The target is a restriction endonuclease from Slackia.

Target sequence: MNDISIIAQGDGILGALSNGDERAPSVGMPFPTTIVLHEDIVVAGTTHIADLDRILENVEFPVQASFVRDPDNLHDKWAIKVMLGDRRIGFVPCDVNEVLARLMDGGKMITATVFEKEQLGRWTKLHMEVKLVD

Starting binder sequence: QSEEEREYERLFPNFSPEEFRRYIRRRFREWRRKYGPDADADEFYLELDRMLKAFRRVHPGVGSAFERQAYLLIEELEEAERQ

Folding the sequences together gives this model.
């Protein structure tokens, strides 16, 4: 482990045991714990994103996405928007979103990485990994 | 193993792409009847993904070409509805 930023970004290189270097991580510094909640779930609602092709045009996978709660959603009070920057690319699927929404409402940090895109006819299937940062 | 996987073992004891495609078509028609012609196709694509994952666990030889054909089948059925 060499840099705090590397550790904070998740699965970057760790194992930077000190090599005698004073820049080694401090003994006793807490490491953030990440817990994989879903290794591979699909972003829902991508067919409703009219400019999705444009949003993804220069995106290289894997890419970090963020979750934004949408509690006033008329169809699902547990709705969670999946965002690339300020652009919505879909929703967390409704069959798995309640636990995630409750964790977020309770103040937990949930991170998402979109790691694969498949074009299946007109459906753009986006695969994401979801982690709890504790 | 899931109840769906057990059902597929019973319904599709041997891999038959044509039988499973007919099953997909039936499931799509049932879904359309339940939710109407304006229902969000994304919801069925997600359902189909779950079905294909379960089917692959029962029949590990299922490859990506078959999966692509399954999604193209839905696209064809939707196009036929618009005509």
């Amino acid at each position: 482990m060499n840099d705090i930023s590397i550790i904070a970004q998740g699965d970057g290189i760790l194992g930077a045991l000190s090599n005698g270097d004073e820049r080694a991580p401090s003994v006793g510094m807490p490491f953030p714990t990440t817990i994989v909640l879903h290794e591979d779930i699909v972003v829902a609602g991508t067919t409703h994103i009219a400019d999705l092709d444009r949003i993804l045009e220069n995106v290289e996978f894997p890419v970090q996405a963020s979750f934004v709660r949408d509690p006033d959603n008329l169809h699902d009070k547990w709705a969670i928007k999946v965002m690339l920057g300020d652009r919505r690319i879909g929703f967390v699927p409704c069959d798995v979103n309640e636990v995630l929404a409750r964790l977020m409402d309770g103040g937990k940090m949930i991170t998402a990485t979109v790691f694969e895109k498949e074009q299946l006819g007109r459906w753009t299937k986006l695969h994401m990994e979801v982690k709890l940062v504790d | 193993q899931s109840e769906e996987e057990r059902e597929y073992e019973r319904l599709f004891p041997n891999f038959s792409p044509e039988e499973f495609r007919r099953y997909i078509r039936r499931r799509f028609r049932e879904w359309r009847r339940k939710y109407g012609p304006d229902a969000d196709a994304d919801e069925f694509y997600l359902e189909l993904d779950r079905m294909l994952k379960a089917f692959r666990r029962v029949h590990p030889g299922v490859g990506s070409a078959f999966e692509r054909q399954a999604y193209l089948l839905i696209e064809e059925l939707e196009e036929a509805e618009r005509q």

Every structure and binding outcome described here comes from computation, and nothing has been measured.

## Step 1: binder Tyr45 and Asp49

With glutamate in place of Tyr45 and glutamine in place of Asp49, predicted binding is far weaker than for the starting design, which is the first reference. Both positions lie in helix 3. Tyr45 rests against the target's Thr47, Arg122 and Trp123, while Asp49 touches Trp123 and forms a salt bridge with Lys125. The variant cannot be placed reliably on the target. It gives up a ring and a charge pair together, so neither replacement can be blamed alone.

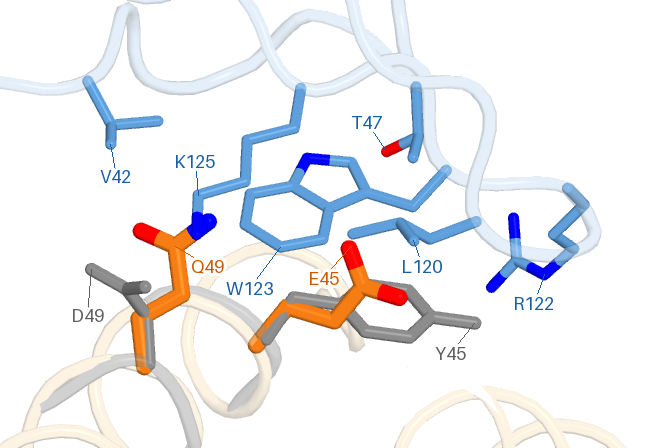
Glu45 and Gln49 laid onto the earlier pose near the target's Thr47, Arg122, Trp123 and Lys125, with old side chains gray, new ones orange and target residues blue. These views use one predicted model apiece and draw its polar contacts as dashes; a bond that most other predictions lack is treated as absent in the text.

## Step 2: binder Asp49 and Arg68

Glutamate in place of Asp49, with glycine in place of Arg68, is predicted to make the binder bind worse. No dependable pose emerges. Glutamate keeps the charge that pairs with the target's Lys125 but may be too long. Arg68 only grazes the target's Gln119, yet glycine could loosen helix 4.

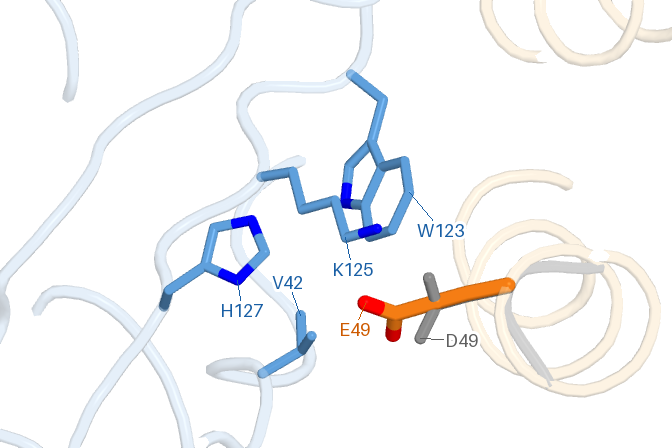
Glu49 laid onto the earlier pose beside the target's Trp123 and Lys125.

## Step 3: binder Asp40 and Asp49

Glutamine in place of both Asp40 and Asp49 puts the design far below the reference in predicted binding. Asp40, in a loop, lies against the target's His48 and hydrogen-bonds to it. Two short acids become longer, neutral amides, possibly disturbing the contacts with both His48 and Lys125, but the pose is too uncertain to tell.

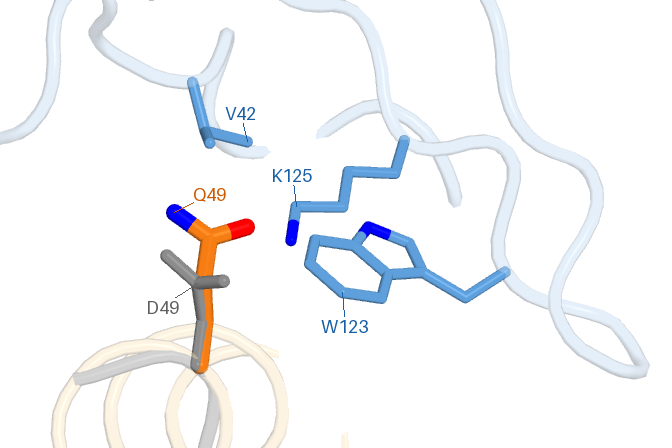
Gln49 laid onto the earlier pose near the target's Val42, Trp123 and Lys125.

## Step 4: binder Asp49 and Lys53

Alanine in place of Asp49 and arginine in place of Lys53 give a binder expected to be far inferior to the reference. Again the model finds no reliable pose. Lys53 has no lasting target contact and its replacement is conservative, so suspicion falls on alanine, which offers the target's Lys125 no polar partner.

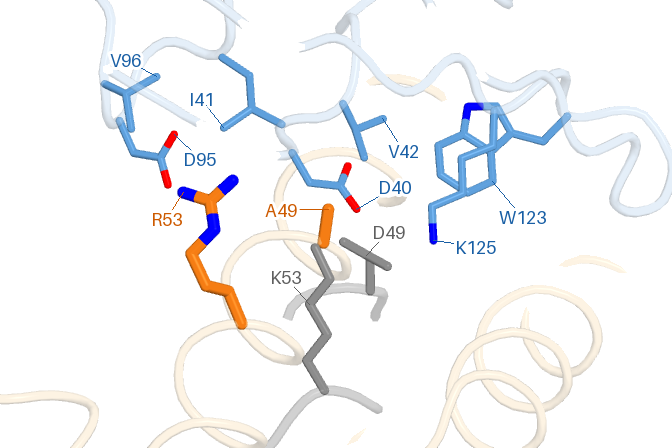
Ala49 and Arg53, with target residues including Val42, Trp123 and Lys125.

## Step 5: binder Glu78

When valine is introduced in place of Glu78, predicted binding weakens. Glu78, in helix 4, forms a salt bridge with Arg122 in a target loop. Valine cannot make that pair and is less suited to a helix, either of which could explain why the pose becomes uncertain. The starting design remains the reference.

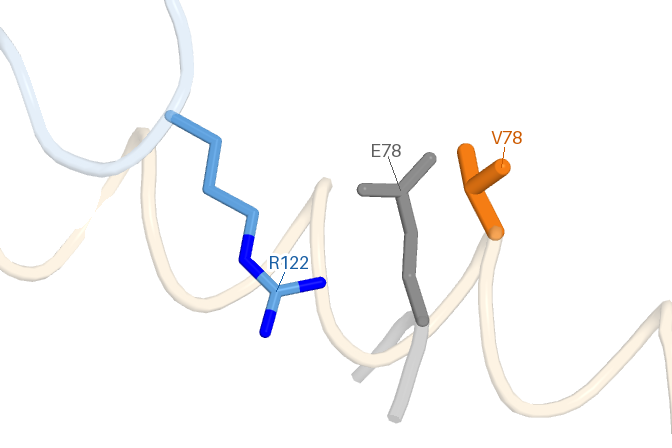
Valine in place of Glu78, with the target's Arg122.

## Step 6: binder Glu75

Aspartate in place of Glu75 makes the binder bind better in the prediction. The glutamate, in helix 4, merely brushes the target's Gly121 and Arg122, whereas aspartate sits against Arg122 and hydrogen-bonds to its backbone. The charge is unchanged, so the shorter reach probably suits this loop. Asp75 is carried into the new reference.

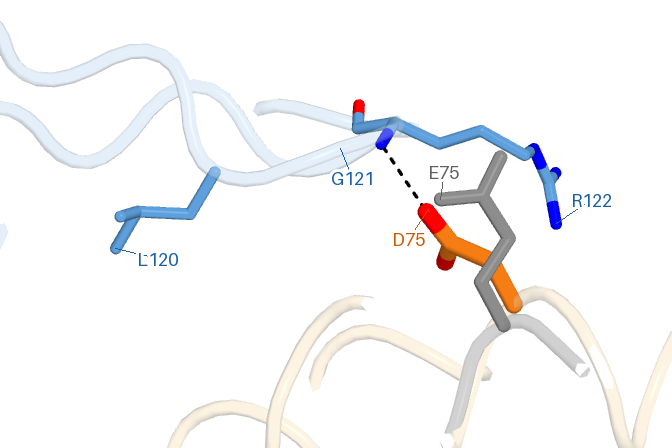
Aspartate in place of Glu75, beside the target's Leu120, Gly121 and Arg122.

## Step 7: binder Tyr71

Histidine in place of Tyr71 comes out about level with the reference in predicted binding. Either ring packs from helix 4 against the target's Leu120 and Trp123, suggesting that a smaller aromatic group suffices. The binder's Glu67 also comes close to the like-charged Glu118 of the target. Tyr71 stays.

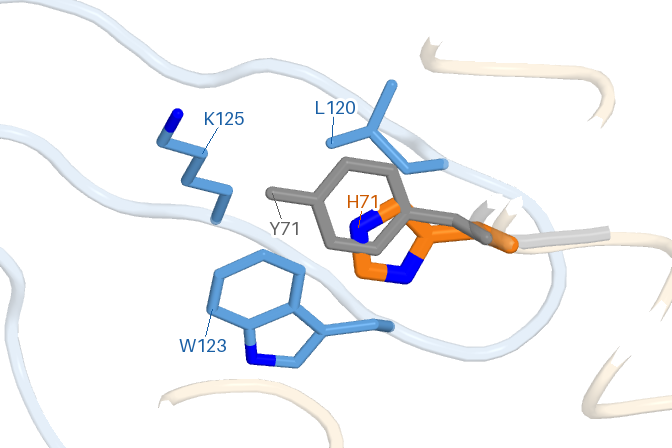
Histidine in place of Tyr71, near the target's Leu120, Trp123 and Lys125.

## Step 8: binder Leu46 and Ser64

Phenylalanine in place of Leu46, together with lysine in place of Ser64, yields a binder predicted to be superior to the reference. From helix 3, leucine contacts the target's Val42, Ala44 and Trp123. Phenylalanine keeps these and adds Val43 and Pro93, apparently filling the nonpolar patch more fully. In helix 4, where serine has no steady contact, Lys64 forms a salt bridge with the target's Glu118. Either could supply the gain, and both are kept.

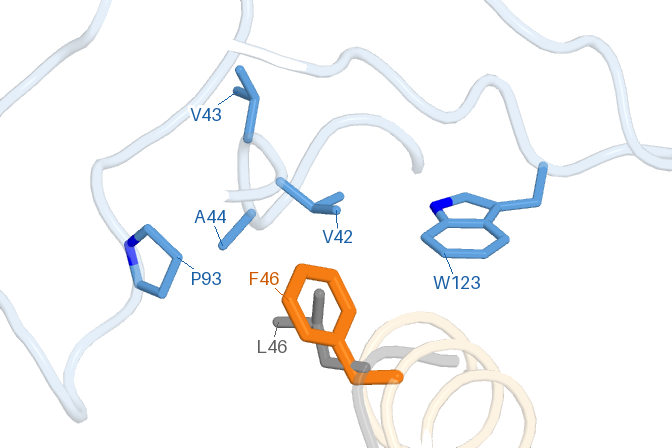
Phenylalanine in place of Leu46, among the target's Val42, Val43, Ala44, Pro93 and Trp123.

## Step 9: binder Asp49 and Glu79

With glycine in place of Asp49 and glutamine in place of Glu79, modelled binding drops sharply. Position 49 loses the target's Trp123 and Lys125, and position 79 loses the salt bridge it makes with Arg122 in the current reference. Glycine may also destabilize helix 3. These costs cannot be separated.

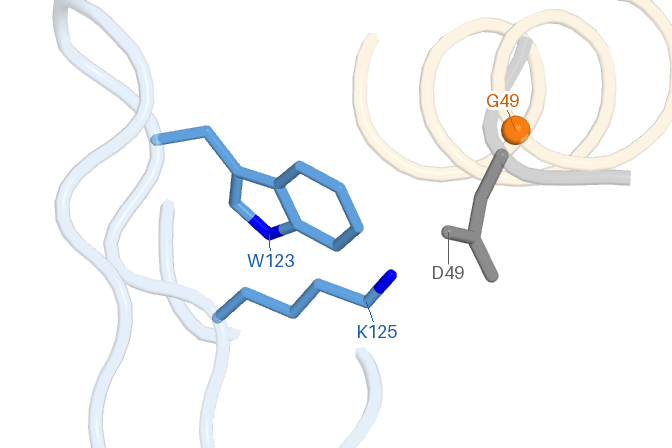
Glycine in place of Asp49, with the target's Trp123 and Lys125.

## Step 10: binder Arg57

Tyrosine in place of Arg57 makes no real difference to predicted binding. Neither side chain at this helix 3 position keeps contact with the target, which fits the indifference to so large a chemical change. Arg57 is retained.

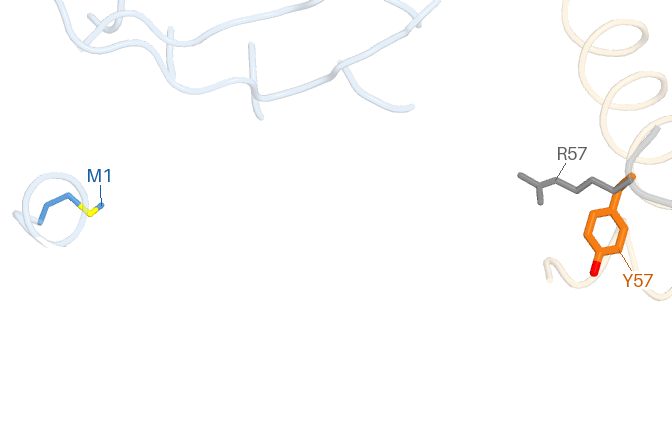
Tyrosine in place of Arg57, with the target's Met1.

## Step 11: binder Asp49 and Asp75

Asparagine in place of Asp49 and glutamate in place of Asp75 place the design far below the reference in computed binding. No trustworthy pose remains. Glu75 undoes the gain of step 6, but the starting design docks with that residue, so asparagine may contribute too. Although similar to aspartate in size, its amide may suit the target's Lys125 less well.

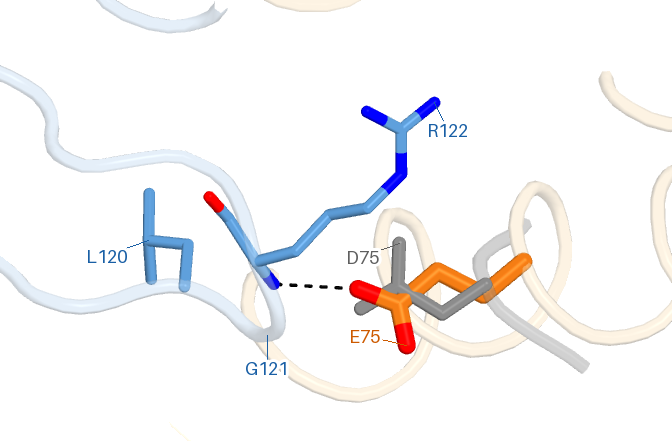
Glutamate in place of Asp75, near the target's Leu120, Gly121 and Arg122.

## Step 12: binder Leu52

Valine in place of Leu52 is expected to leave the binder inferior to the reference. Neither residue has a steady target contact, so the interface does not explain the result. A shorter, branched side chain might support helix 3 less well. Leu52 stays.

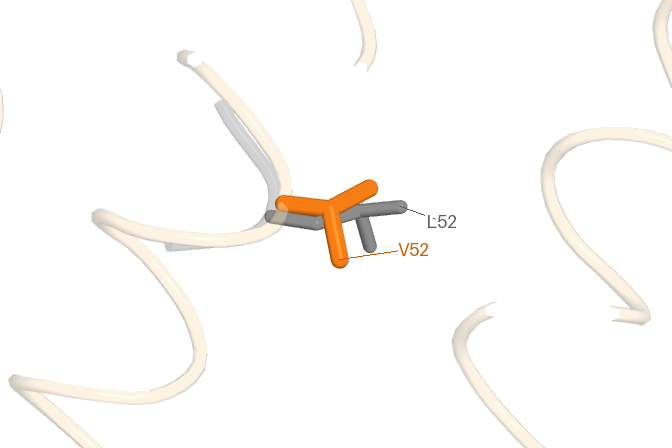
Valine in place of Leu52, with no target residue close enough to be drawn.

## Step 13: binder Asp42

When glutamate is introduced in place of Asp42, predicted binding improves. In the reference, this helix 3 aspartate hydrogen-bonds to the backbone of the target's Gly45 and Thr46 and rests on Gly45 and Thr47. Glutamate keeps those contacts and also bonds to the backbone and side chain of Thr47, as aspartate does in the starting design. A loop runs into a helix here, and the longer acid probably reaches its backbone NH groups more easily. The binder's Asp40 stops packing against the target's His48, but the net result is a gain and Glu42 is carried forward.

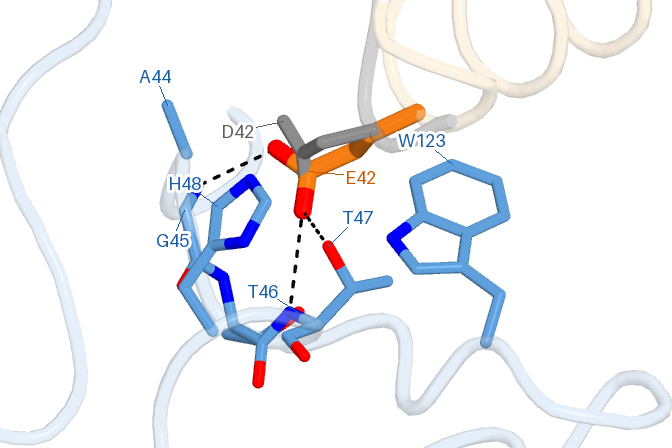
Glutamate in place of Asp42, beside the target's Gly45, Thr46, Thr47 and His48.

## Step 14: binder Tyr71

Arginine in place of Tyr71 is predicted to make the binder bind far worse. Contact with the target's Leu120 and Trp123 disappears and the pose shifts. The binder's Asp40 also loses its hydrogen bond to His48, Tyr45 leaves Thr47, and Phe46 leaves Ala44. Since histidine is tolerated, the inference is that a ring here helps seat the whole binder and a flexible, charged chain cannot.

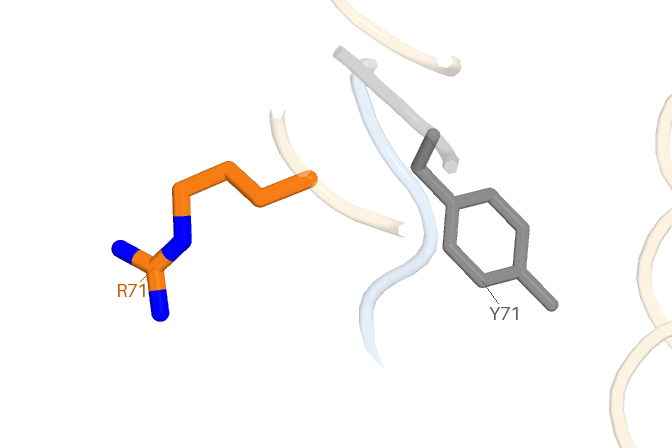
Arginine in place of Tyr71, with the old binder laid onto the new pose and no target residue near enough to draw.

## Step 15: binder Tyr45 and Tyr71

Phenylalanine in place of Tyr45 and histidine in place of Tyr71 leave the design roughly level with the reference in the prediction. Phe45 preserves contact with the target's Thr47 and Trp123 and adds Arg122, while His71 still covers Leu120 and Trp123. Neither tyrosine hydroxyl seems essential. The reference is unchanged.

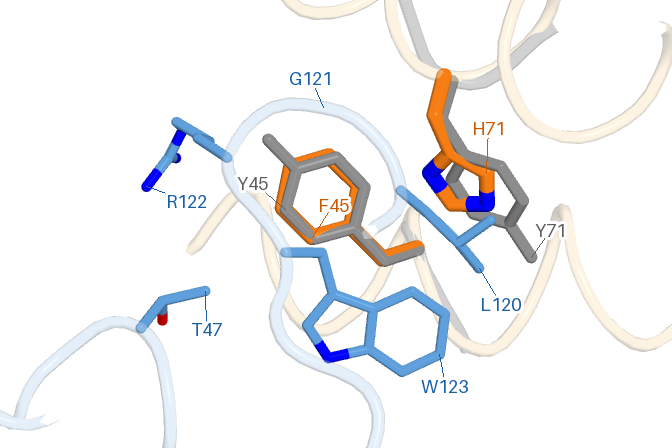
Phe45 and His71, with the target's Thr47, Leu120, Arg122 and Trp123.

## Step 16: binder Tyr45

Tryptophan in place of Tyr45 gives a binder predicted to be inferior to the reference. It keeps the target's Thr47 and Trp123 and reaches Arg122, but the binder's Glu42 no longer packs against Thr47. Phenylalanine touches the same residues without an evident penalty, so the bulkier ring may be crowding its neighbour. Tyr45 stays.

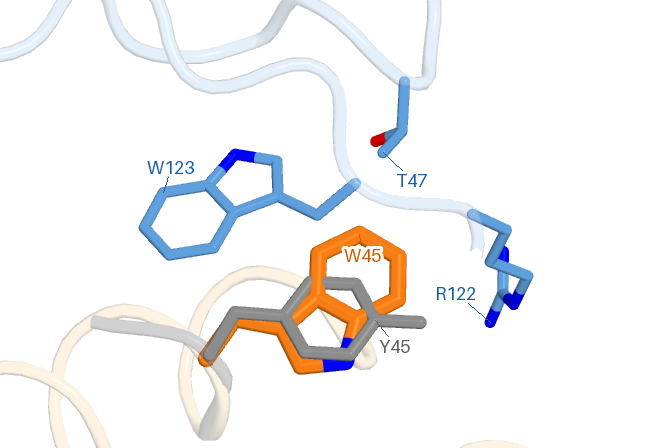
Tryptophan in place of Tyr45, beside the target's Thr47, Arg122 and Trp123.

## Step 17: binder Asp49

With serine in place of Asp49, predicted binding is essentially unchanged. Serine still touches the target's Trp123, and a hydrogen bond to Lys125 replaces the salt bridge. This is the only replacement tested alone at this position, and it shows that the charge is dispensable in this design. A short side chain with a well-placed oxygen may be what matters, though every earlier loss here involves a second change. Asp49 is retained.

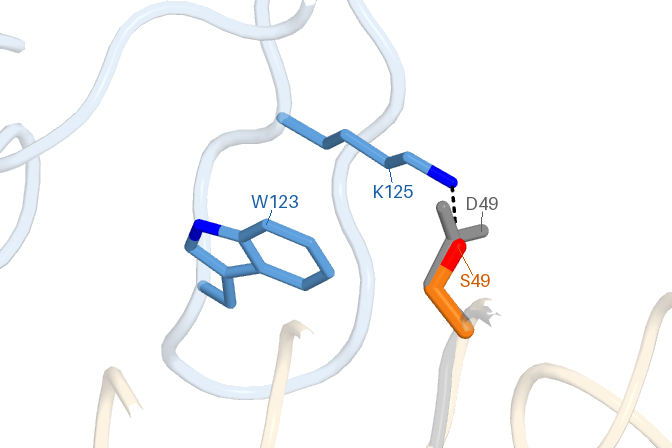
Serine in place of Asp49, with the target's Trp123 and Lys125.

## Step 18: binder Phe15 and Glu78

Methionine in place of Phe15, with aspartate in place of Glu78, makes the binder bind better in the model. In the current reference Glu78 has only a glancing contact with the target's Arg122, and aspartate restores the salt bridge. The binder's Lys64 also gains a salt bridge with the target's Glu116. Position 15 lies in a loop with no steady target contact before or after, so Asp78 is the likelier cause, though it is not tested alone. Both replacements are kept.

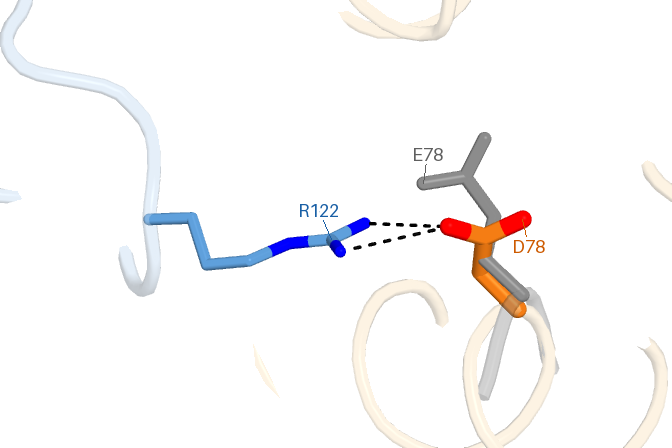
Aspartate in place of Glu78, with the target's Arg122.

## Step 19: binder Phe46 and Val62

Leucine in place of Phe46 and alanine in place of Val62 put the design below the reference in predicted binding. Leucine holds on to the target's Trp123 but loses Val42 and Ala44. Position 62, in a loop, has no lasting target contact either way. Together with step 8, this suggests that the larger ring fits better, although an indirect effect of Ala62 remains possible. Neither replacement is kept.

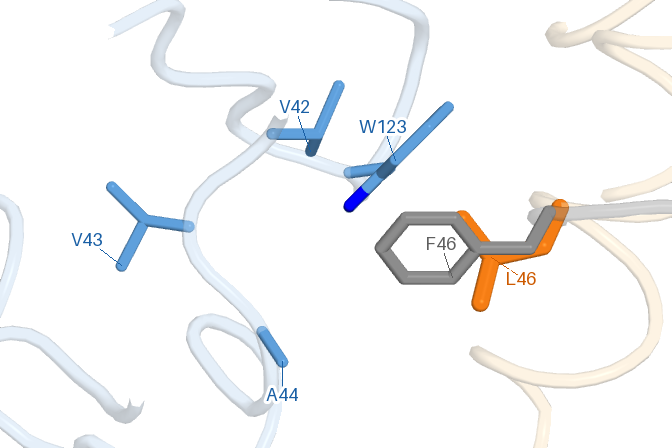
Leucine in place of Phe46, near the target's Val42, Val43, Ala44 and Trp123.

## The resulting design

The best design is the one from step 18, carrying Met15, Glu42, Phe46, Lys64, Asp75 and Asp78. It is predicted to bind far better than the start, and its interface is modelled with confidence.

Final binder sequence: QSEEEREYERLFPNMSPEEFRRYIRRRFREWRRKYGPDADAEEFYFELDRMLKAFRRVHPGVGKAFERQAYLLIDELDEAERQ

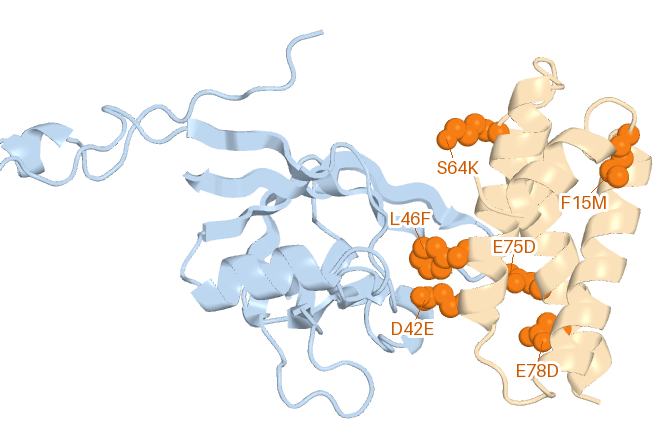
The final complex, with the target pale blue, the binder pale orange and side chains that differ from the start as orange spheres.

## What this target wants

The predictions favor rings at binder positions 45, 46 and 71, gathered around the target's Trp123. Tyrosine or phenylalanine suits 45, against the target's Thr47. Phenylalanine appears to suit 46, against Val42 and Ala44, and tyrosine or histidine suits 71, against Leu120.

Around these rings, they favor polar side chains of the right length. Glutamate at binder position 42 engages the target's Gly45, Thr46 and Thr47, while the binder's Asp40 hydrogen-bonds to His48. Aspartate or serine at 49 meets the target's Lys125. Aspartates at 75 and 78 both form salt bridges with its Arg122 in the final model, and lysine at 64 pairs with its Glu116 and Glu118. The benefits of Phe46, Lys64 and Asp78 are inferred from paired changes.

The predictions argue against arginine at binder position 71, tryptophan at 45, and valine at 78 or even at the non-contacting 52. Replacing Asp49 with anything but serine calls for caution. Two like-charge approaches remain, the binder's Glu67 near the target's Glu118 and the binder's Arg82 near the target's Arg122, and whether relieving them would help is untested.